# Fitting a minibinder to the loops of a TIM barrel

The site on this target, a bacterial xylose isomerase-like TIM barrel domain-containing protein, poses a problem of mixed chemistry. Built mostly from loops, it sets charged side chains beside aromatic rings and leucines, so a binder has to cover greasy surface without stranding polar groups away from water.

Target sequence: MERNMNRRNLLQMLPAAVAAGSLPLGAAPKIDTSAGFRLGVATYSLRGFLRPKAIEMLKVLDVESISLKEFHAKIKSDPAEWAQARKDCEAAGLRIASVGNITMTVDNDEEIELNFKYAQALGAEGIVMAPTVAVLPRIEKYVKKYNIKAMIHNHGPEDKNFPTPQSVLDAVKNMDERMGCCIDVGHTVRTGADVLESIKSAGKRLHDFHMKDLRDLSDKASQCEVGDGKIPVPAMFKLLRQVKYKGNVNLEYEINLKDPLPGMVKSFAYMRGVLAGMQA

The starting 92-residue minibinder: MSKKEKEKKKKIEKIFEKAAKVMKEIHKEKNIVPSWLVAMAVDEFKDNPEIGEEPVDLFLEVMEVFIEESDNKEKKKELKKLYKELKKVKKE

Computed backbone of the complex, before any changes:
Amino acid sequence: MERNMNRRNLLQMLPAAVAAGSLPLGAAPKIDTSAGFRLGVATYSLRGFLRPKAIEMLKVLDVESISLKEFHAKIKSDPAEWAQARKDCEAAGLRIASVGNITMTVDNDEEIELNFKYAQALGAEGIVMAPTVAVLPRIEKYVKKYNIKAMIHNHGPEDKNFPTPQSVLDAVKNMDERMGCCIDVGHTVRTGADVLESIKSAGKRLHDFHMKDLRDLSDKASQCEVGDGKIPVPAMFKLLRQVKYKGNVNLEYEINLKDPLPGMVKSFAYMRGVLAGMQA
Amino acid sequence: MSKKEKEKKKKIEKIFEKAAKVMKEIHKEKNIVPSWLVAMAVDEFKDNPEIGEEPVDLFLEVMEVFIEESDNKEKKKELKKLYKELKKVKKE
């Protein structure tokens, strides 16, 4: 009894102490997930840095979810490099929600499937991609085989394949439901398309976002910190909550290649402020 | 791809090669930007039969950093010429 009580008390105290230390009492959900979707970073934002430094910067931003660009885990490498990249991200508390953006213009099984093997090894739920229309049936084959979402990224008026979210929806309307869009809000508004209408139209095919802001909705070069431009972020976040979007909203910060962190901090402060206001 | 687009792609590839050589030389003198980023932008552009906007935009962005930060006046002047040429060809 005494020996079993001492061992039992120690075990009970250890789990309770760990739980009390690990789980704050009365904690609200983390702000980045408080509306049901997840704020994250597209690591293209950190394209000027190798993976170790990029992870340090992601820790400063206090994010838990990423879309991992090839700059930080090279596709044309070996499975050991993929495994190491995943290990490094997970050890830093980062969830790899997707990989990309990956250009997929070669209609070839080996070329296309490599990207799905890569995404699978990294534990990603989807691939942000820039395919041609012609390659979509082959992509669908591997979406089904790997159970990995195709998150087709629109690139604005210059893109002859997918200028708008609607162009993605039109191309995949008769395909597997895992064929869907990654809405790039900046490229969307540059076409004159409405981001709010694009979200509504995408419905269950809305798989991901590349979040940015523009001072001039017709000018890609006018990109600014989220909150300083004209993209209707509060209305967008309210709509995403209303439609119960559960995916990522990933900041894609394309300003100041060598020192993006101050602008990314400002952008996250704004987005977190919008989410906090929606909770109140 | 049309004949015009194939010619445009060849023009861009030549500019990439010239600019990458200059930037490699600057990098040996002063470590400005990770040289692997230049190589990845070139490889992505070459690996795709169609002209992708992102690799060209990334390459231009990297050139801007080298132009701004290099201490070598002659190589900066050469990069500035190639930068202007690339922007012009991109718009063709």

All structures and changes in binding described here were computed, and none was checked by experiment. Each design was made from the best so far, called the parent.

## 1. V62E/E69I

In the binder's third helix, Val62 grazed target Leu257, while Glu69 formed a salt bridge with target Lys258. Carrying V62E/E69I, the binder was predicted to attach far less firmly. No reliable pose emerged. Losing the bridge or charging a hydrophobic position could each have been responsible.

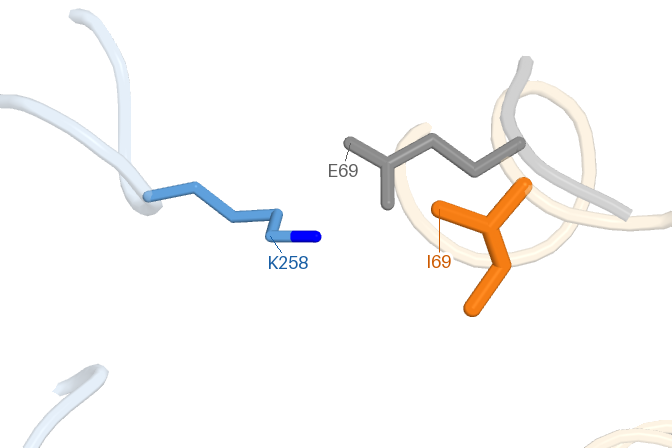
E69I overlaid on the parent's pose near target Lys258, with the old side chain gray, the new one orange and the target blue. Here and below, any dashes link polar atoms that lie close in one sampled model; the text counts only contacts that most of the models share.

## 2. P34Y/E54H

The binder's loop residue Pro34 brushed target Gly48, and its Glu54, in helix 3, just reached target Asn101. Predicted binding after P34Y/E54H was on par with that of the parent, which was kept. The pose shifted, with Tyr34 against target Leu257 and His54 hydrogen-bonded to target Tyr44. Losses elsewhere, including binder Ile32's backbone hydrogen bond to target Lys258, may have offset these gains.

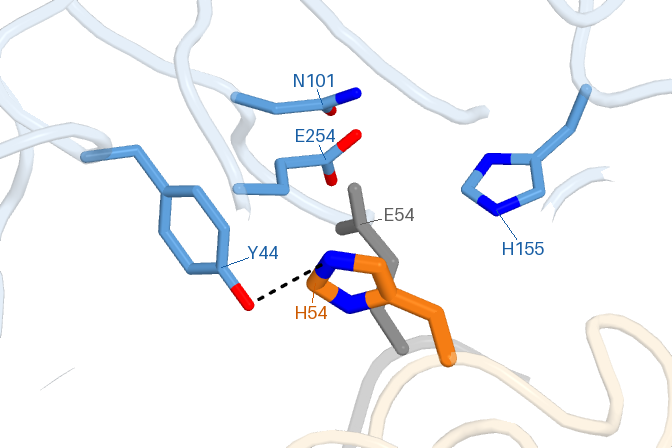
E54H with target Tyr44, Asn101, His155 and Glu254.

## 3. D57K

Binder Asp57, in helix 3, formed a salt bridge with target Lys220. Frankly, the D57K mutant looked like a large step backward in the predictions. It could not be placed with confidence, probably because the reversal turned attraction to that lysine into repulsion.

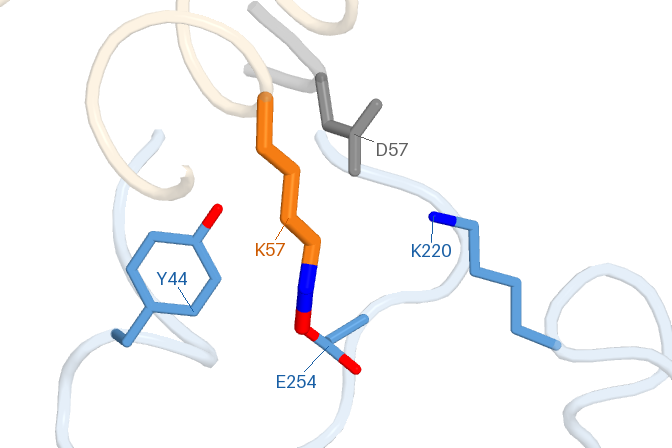
D57K with target Tyr44, Lys220 and Glu254.

## 4. L37Y/E54R

Binder Leu37, in helix 2, rested on target Leu257, while Glu54 skimmed target Asn101. Placed in the parent, L37Y/E54R shifted computed binding very unfavorably. No convincing complex remained. Either larger side chain might have crowded the interface, and the arginine also reversed a charge.

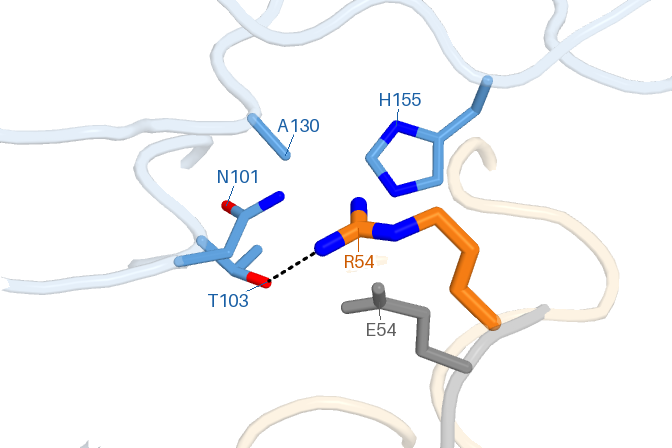
E54R with target Asn101, Thr103, Ala130 and His155.

## 5. E50A

Glu50, in a binder loop, lay at the fringe of target Thr132, Lys160 and Asn161. The prediction for E50A was a probable impairment. Alanine made only glancing contacts, and binder Leu58 lost its packing against target Phe71. The contacts explain little, though the acid may have attracted target Lys160 from a distance.

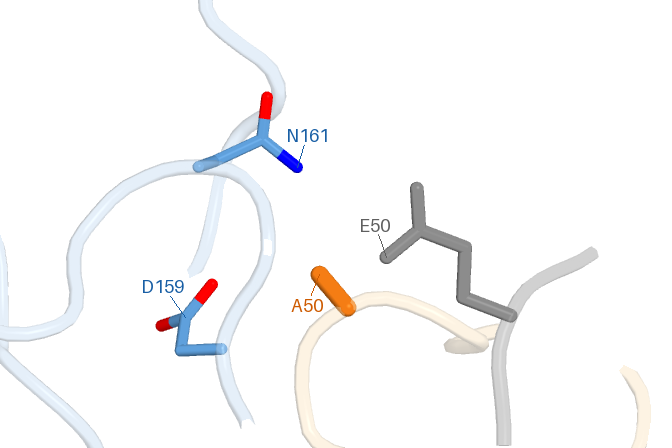
E50A with target Asp159 and Asn161, the parent overlaid on the new pose.

## 6. E50D/E69L

Binder Glu50 sat loosely by target Lys160 and Asn161, and Glu69 paired with target Lys258. With E50D/E69L, the binder was expected to hold much less firmly. It had no dependable pose. As in design 1, an aliphatic residue had replaced Glu69, but the accompanying mutation prevents assigning blame.

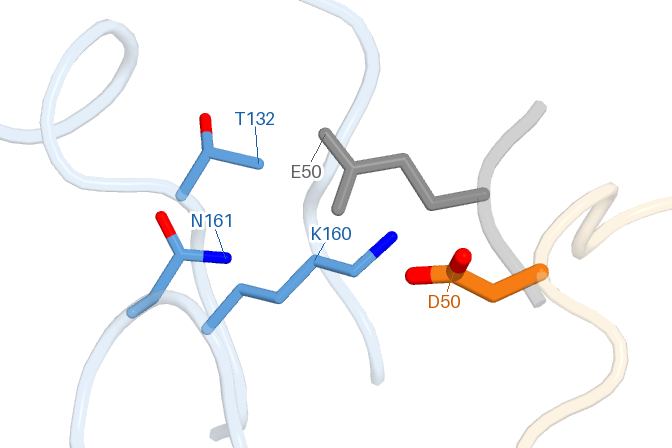
E50D with target Thr132, Lys160 and Asn161.

## 7. E54D

Binder Glu54 made only marginal contact with target Asn101. Modelled binding after E54D was worse than the parent's, although Asp54 gained a hydrogen bond to target His155. Since aspartate keeps the charge but is one methylene shorter, reach seemed to matter here.

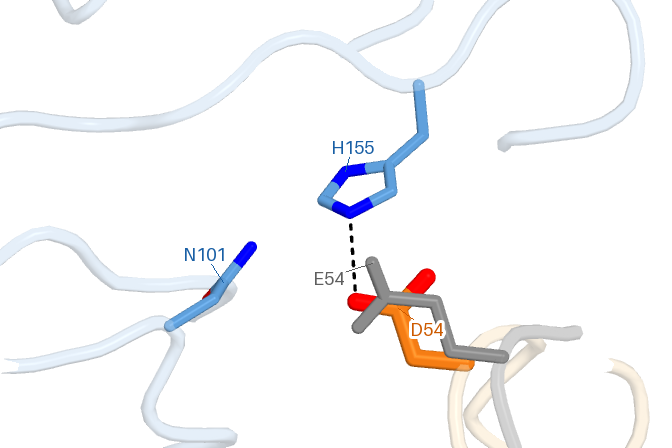
E54D with target Asn101 and His155.

## 8. E61A

Binder Glu61, in helix 3, formed a salt bridge with target Arg47 and leaned on target Leu257. The E61A mutant looked like a major setback in the calculation. No trustworthy pose was found, plausibly because a methyl group supplies neither the charge nor the length for those contacts.

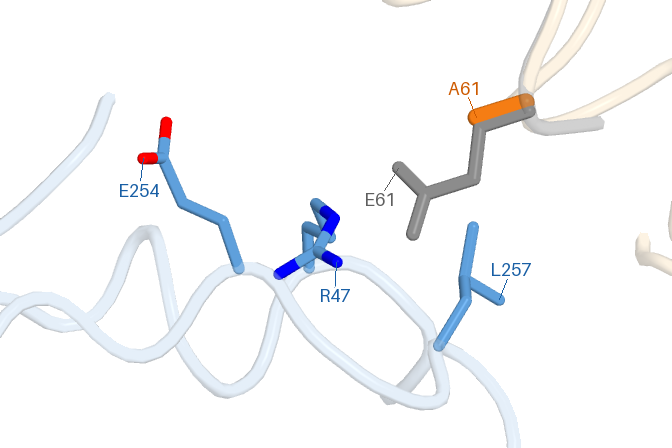
E61A overlaid on the parent's pose, with target Arg47, Glu254 and Leu257.

## 9. E69W

Binder Glu69 both lay against target Lys258 and paired with its charge. Introduced into the parent, E69W moved predicted binding unfavorably. The binder adopted a different pose, with Trp69 against target Leu257 and Lys258. The added packing apparently did not repay the lost salt bridge.

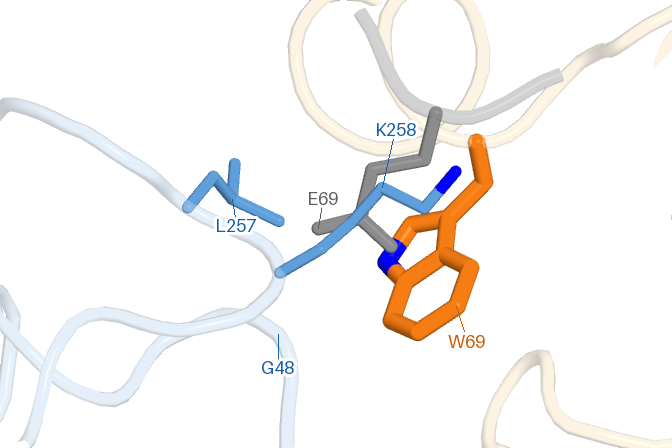
E69W with target Gly48, Leu257 and Lys258, the parent overlaid on the new pose.

## 10. E61V

Binder Glu61 offered a charge to target Arg47 and packing surface to target Leu257. The computed verdict on E61V was a probable severe impairment. Like alanine, valine gave no credible pose, suggesting that a little more hydrophobic bulk could not replace a long polar side chain.

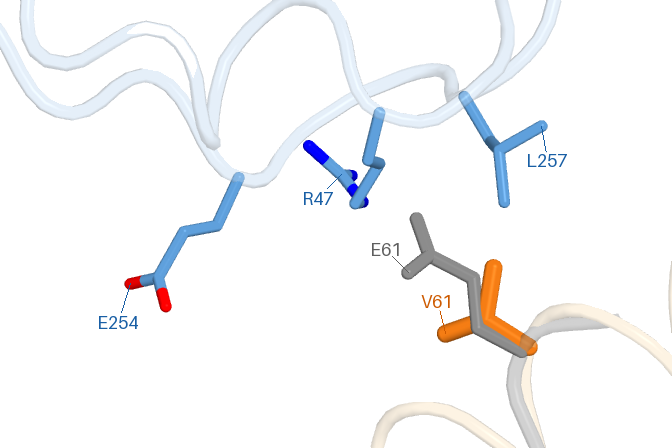
E61V overlaid on the parent's pose, with target Arg47, Glu254 and Leu257.

## 11. E53F/E61Q

Binder Glu53, in helix 3, bridged to target Lys220 while lying against the like-charged target Glu158; Glu61 paired with target Arg47. Carrying E53F/E61Q, the binder was predicted to attach less firmly. Phe53 found no steady partner, while Gln61 hydrogen-bonded to target Arg47 and the backbone of target Glu254. Giving up two salt bridges probably outweighed any relief from repulsion.

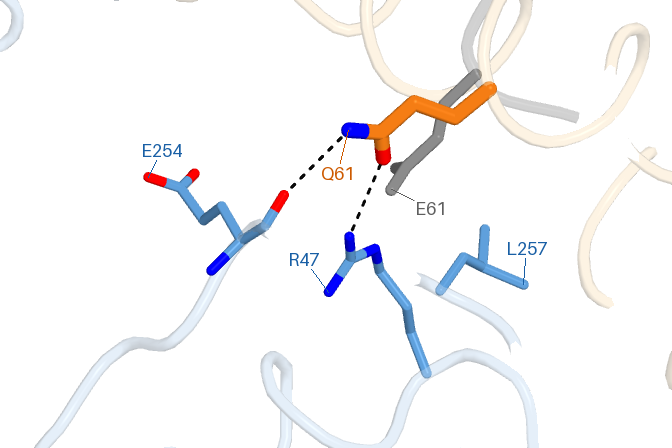
E61Q with target Arg47, Glu254 and Leu257.

## 12. V33E/W36Y

Val33, in a binder loop, grazed target Leu257, and Trp36, in helix 2, covered target Phe49, Leu50 and Phe71. Predicted binding after V33E/W36Y was better than the parent's, and this design became the new parent.

Tyr36 kept the contact with Leu50 and hydrogen-bonded to the target backbone at Arg47, Gly48 and Phe49. Glu33 took over from binder Ile32 in making a backbone hydrogen bond to target Lys258, and binder Pro34 settled against target Gly48 and Leu257. Tyrosine may suit this loop by offering both a ring and a hydroxyl, though neither mutation was tested alone.

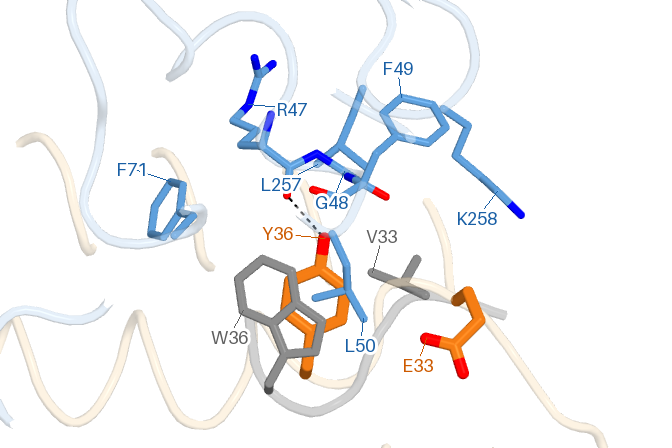
V33E/W36Y with target Arg47, Gly48, Phe49, Leu50, Phe71, Leu257 and Lys258.

## 13. E54V

In the new parent, binder Glu54 lay against target Tyr44 and formed a salt bridge with target Lys69. On this background, E54V shifted modelled binding sharply for the worse. Valine scarcely reached Tyr44, and hydrogen bonds from binder Glu33 and Asn48 to the target disappeared. A short nonpolar side chain seemed poorly matched to these polar surroundings.

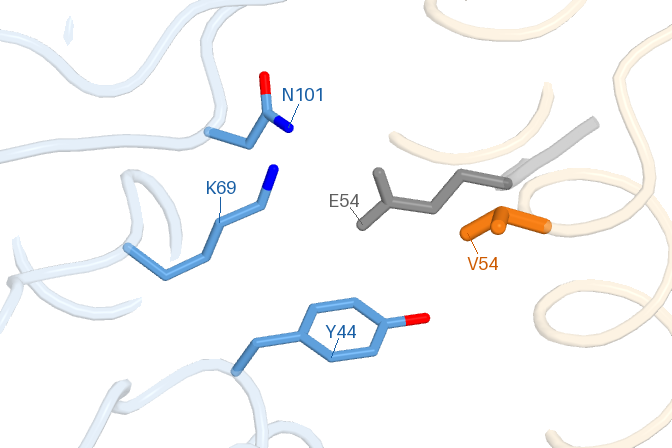
E54V with target Tyr44, Lys69 and Asn101.

## 14. E54I

E54I replaced the same binder glutamate, the partner of target Tyr44 and Lys69. The prediction was a probable large impairment. Ile54 packed against target His155, but the salt bridge was gone, as was binder Glu33's backbone hydrogen bond. Hydrophobic contact appeared insufficient, and beta-branching may also have strained the helix.

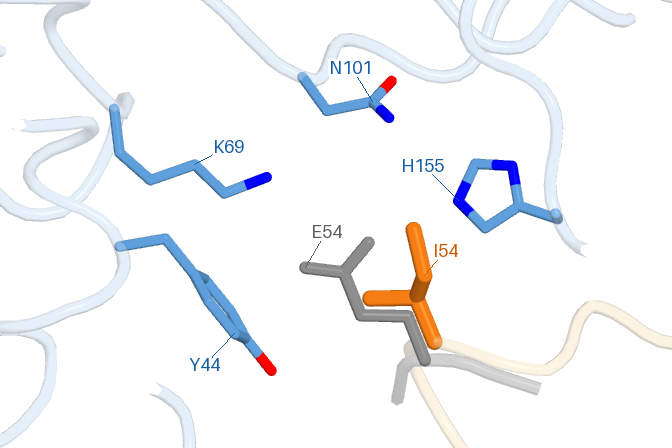
E54I with target Tyr44, Lys69, Asn101 and His155.

## 15. E61Q

Binder Glu61 still engaged target Arg47 and Leu257. With E61Q alone, the calculation indicated a probable impairment. Gln61 retained a hydrogen bond to Arg47 but no salt bridge. Because glutamine is nearly the same shape as glutamate, the charge itself likely contributed.

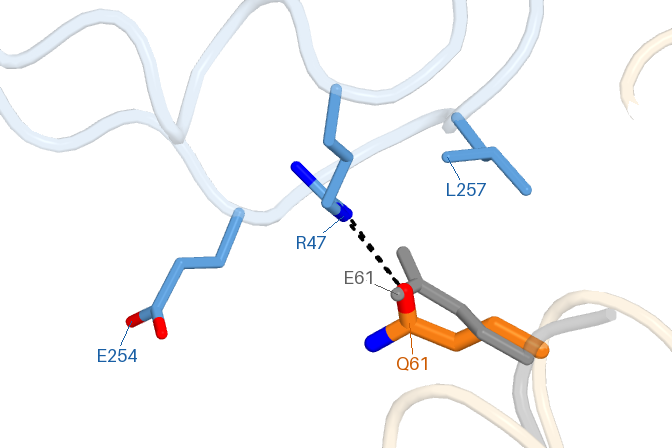
E61Q with target Arg47, Glu254 and Leu257.

## 16. E50S/V65D

Binder Glu50 now hydrogen-bonded to target Asn161, and Val65, in helix 3, rested on target Lys258. Bearing E50S/V65D, the binder was expected to attach far less firmly. No pose could be assigned reliably. Aspartate may have been a poor substitute for packing along the lysine, but the loss of Glu50 could also have contributed.

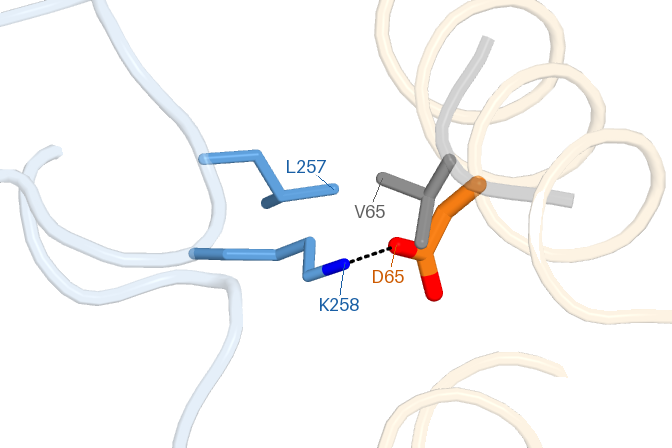
V65D with target Leu257 and Lys258.

## 17. M40F

Binder Met40, in helix 2, lay against target Phe71. Computed binding after M40F was better than the parent's, and the mutation was kept. Phe40 spread across target Lys69, Glu70 and Phe71, and binder Tyr36 also reached Phe71.

Binder Glu54 exchanged its bridge to target Lys69 for a hydrogen bond to target His187. Binder Asp47 lost its bridge to target Lys76, and Glu33 its backbone hydrogen bond. The broad, rigid ring probably added enough packing to outweigh these losses.

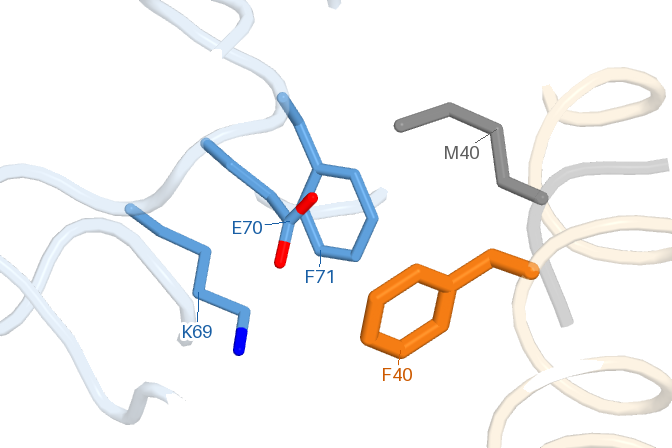
M40F with target Lys69, Glu70 and Phe71.

## What this target wants from a binder

The best design was design 17, carrying V33E/W36Y/M40F, and it was predicted to bind far better than the start, with a confidently modelled interface.

Its sequence: MSKKEKEKKKKIEKIFEKAAKVMKEIHKEKNIEPSYLVAFAVDEFKDNPEIGEEPVDLFLEVMEVFIEESDNKEKKKELKKLYKELKKVKKE

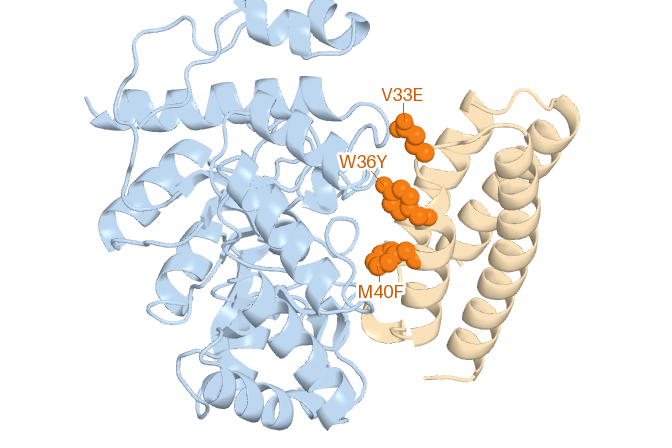
The final complex, with the target pale blue, the binder pale orange and the mutated side chains as orange spheres.

On binder helix 2, the predictions favor aromatic residues around target Phe71: phenylalanine at 40 and, with Leu37 beside it, a tyrosine at 36 that reaches the backbone of target residues 47 to 49. The evidence for Tyr36 is shared with Glu33, although only the tyrosine kept its hydrogen bonds in the final model.

On helix 3, they favor acids facing the target's basic residues: Asp57 toward Lys220, Glu61 toward Arg47 and Glu69 toward Lys258. Binder Glu53 also pairs with Lys220 but was never changed alone. Glutamate is favored at binder positions 50 and 54 too, despite their faint starting contacts, though histidine at 54 was tolerated alongside P34Y.

The predictions argue against reversing the charge at 57, neutralizing 61, shortening 54, or trading the acids at 50, 54, 61 and 69 for hydrophobic side chains, even where the replacement makes a new contact.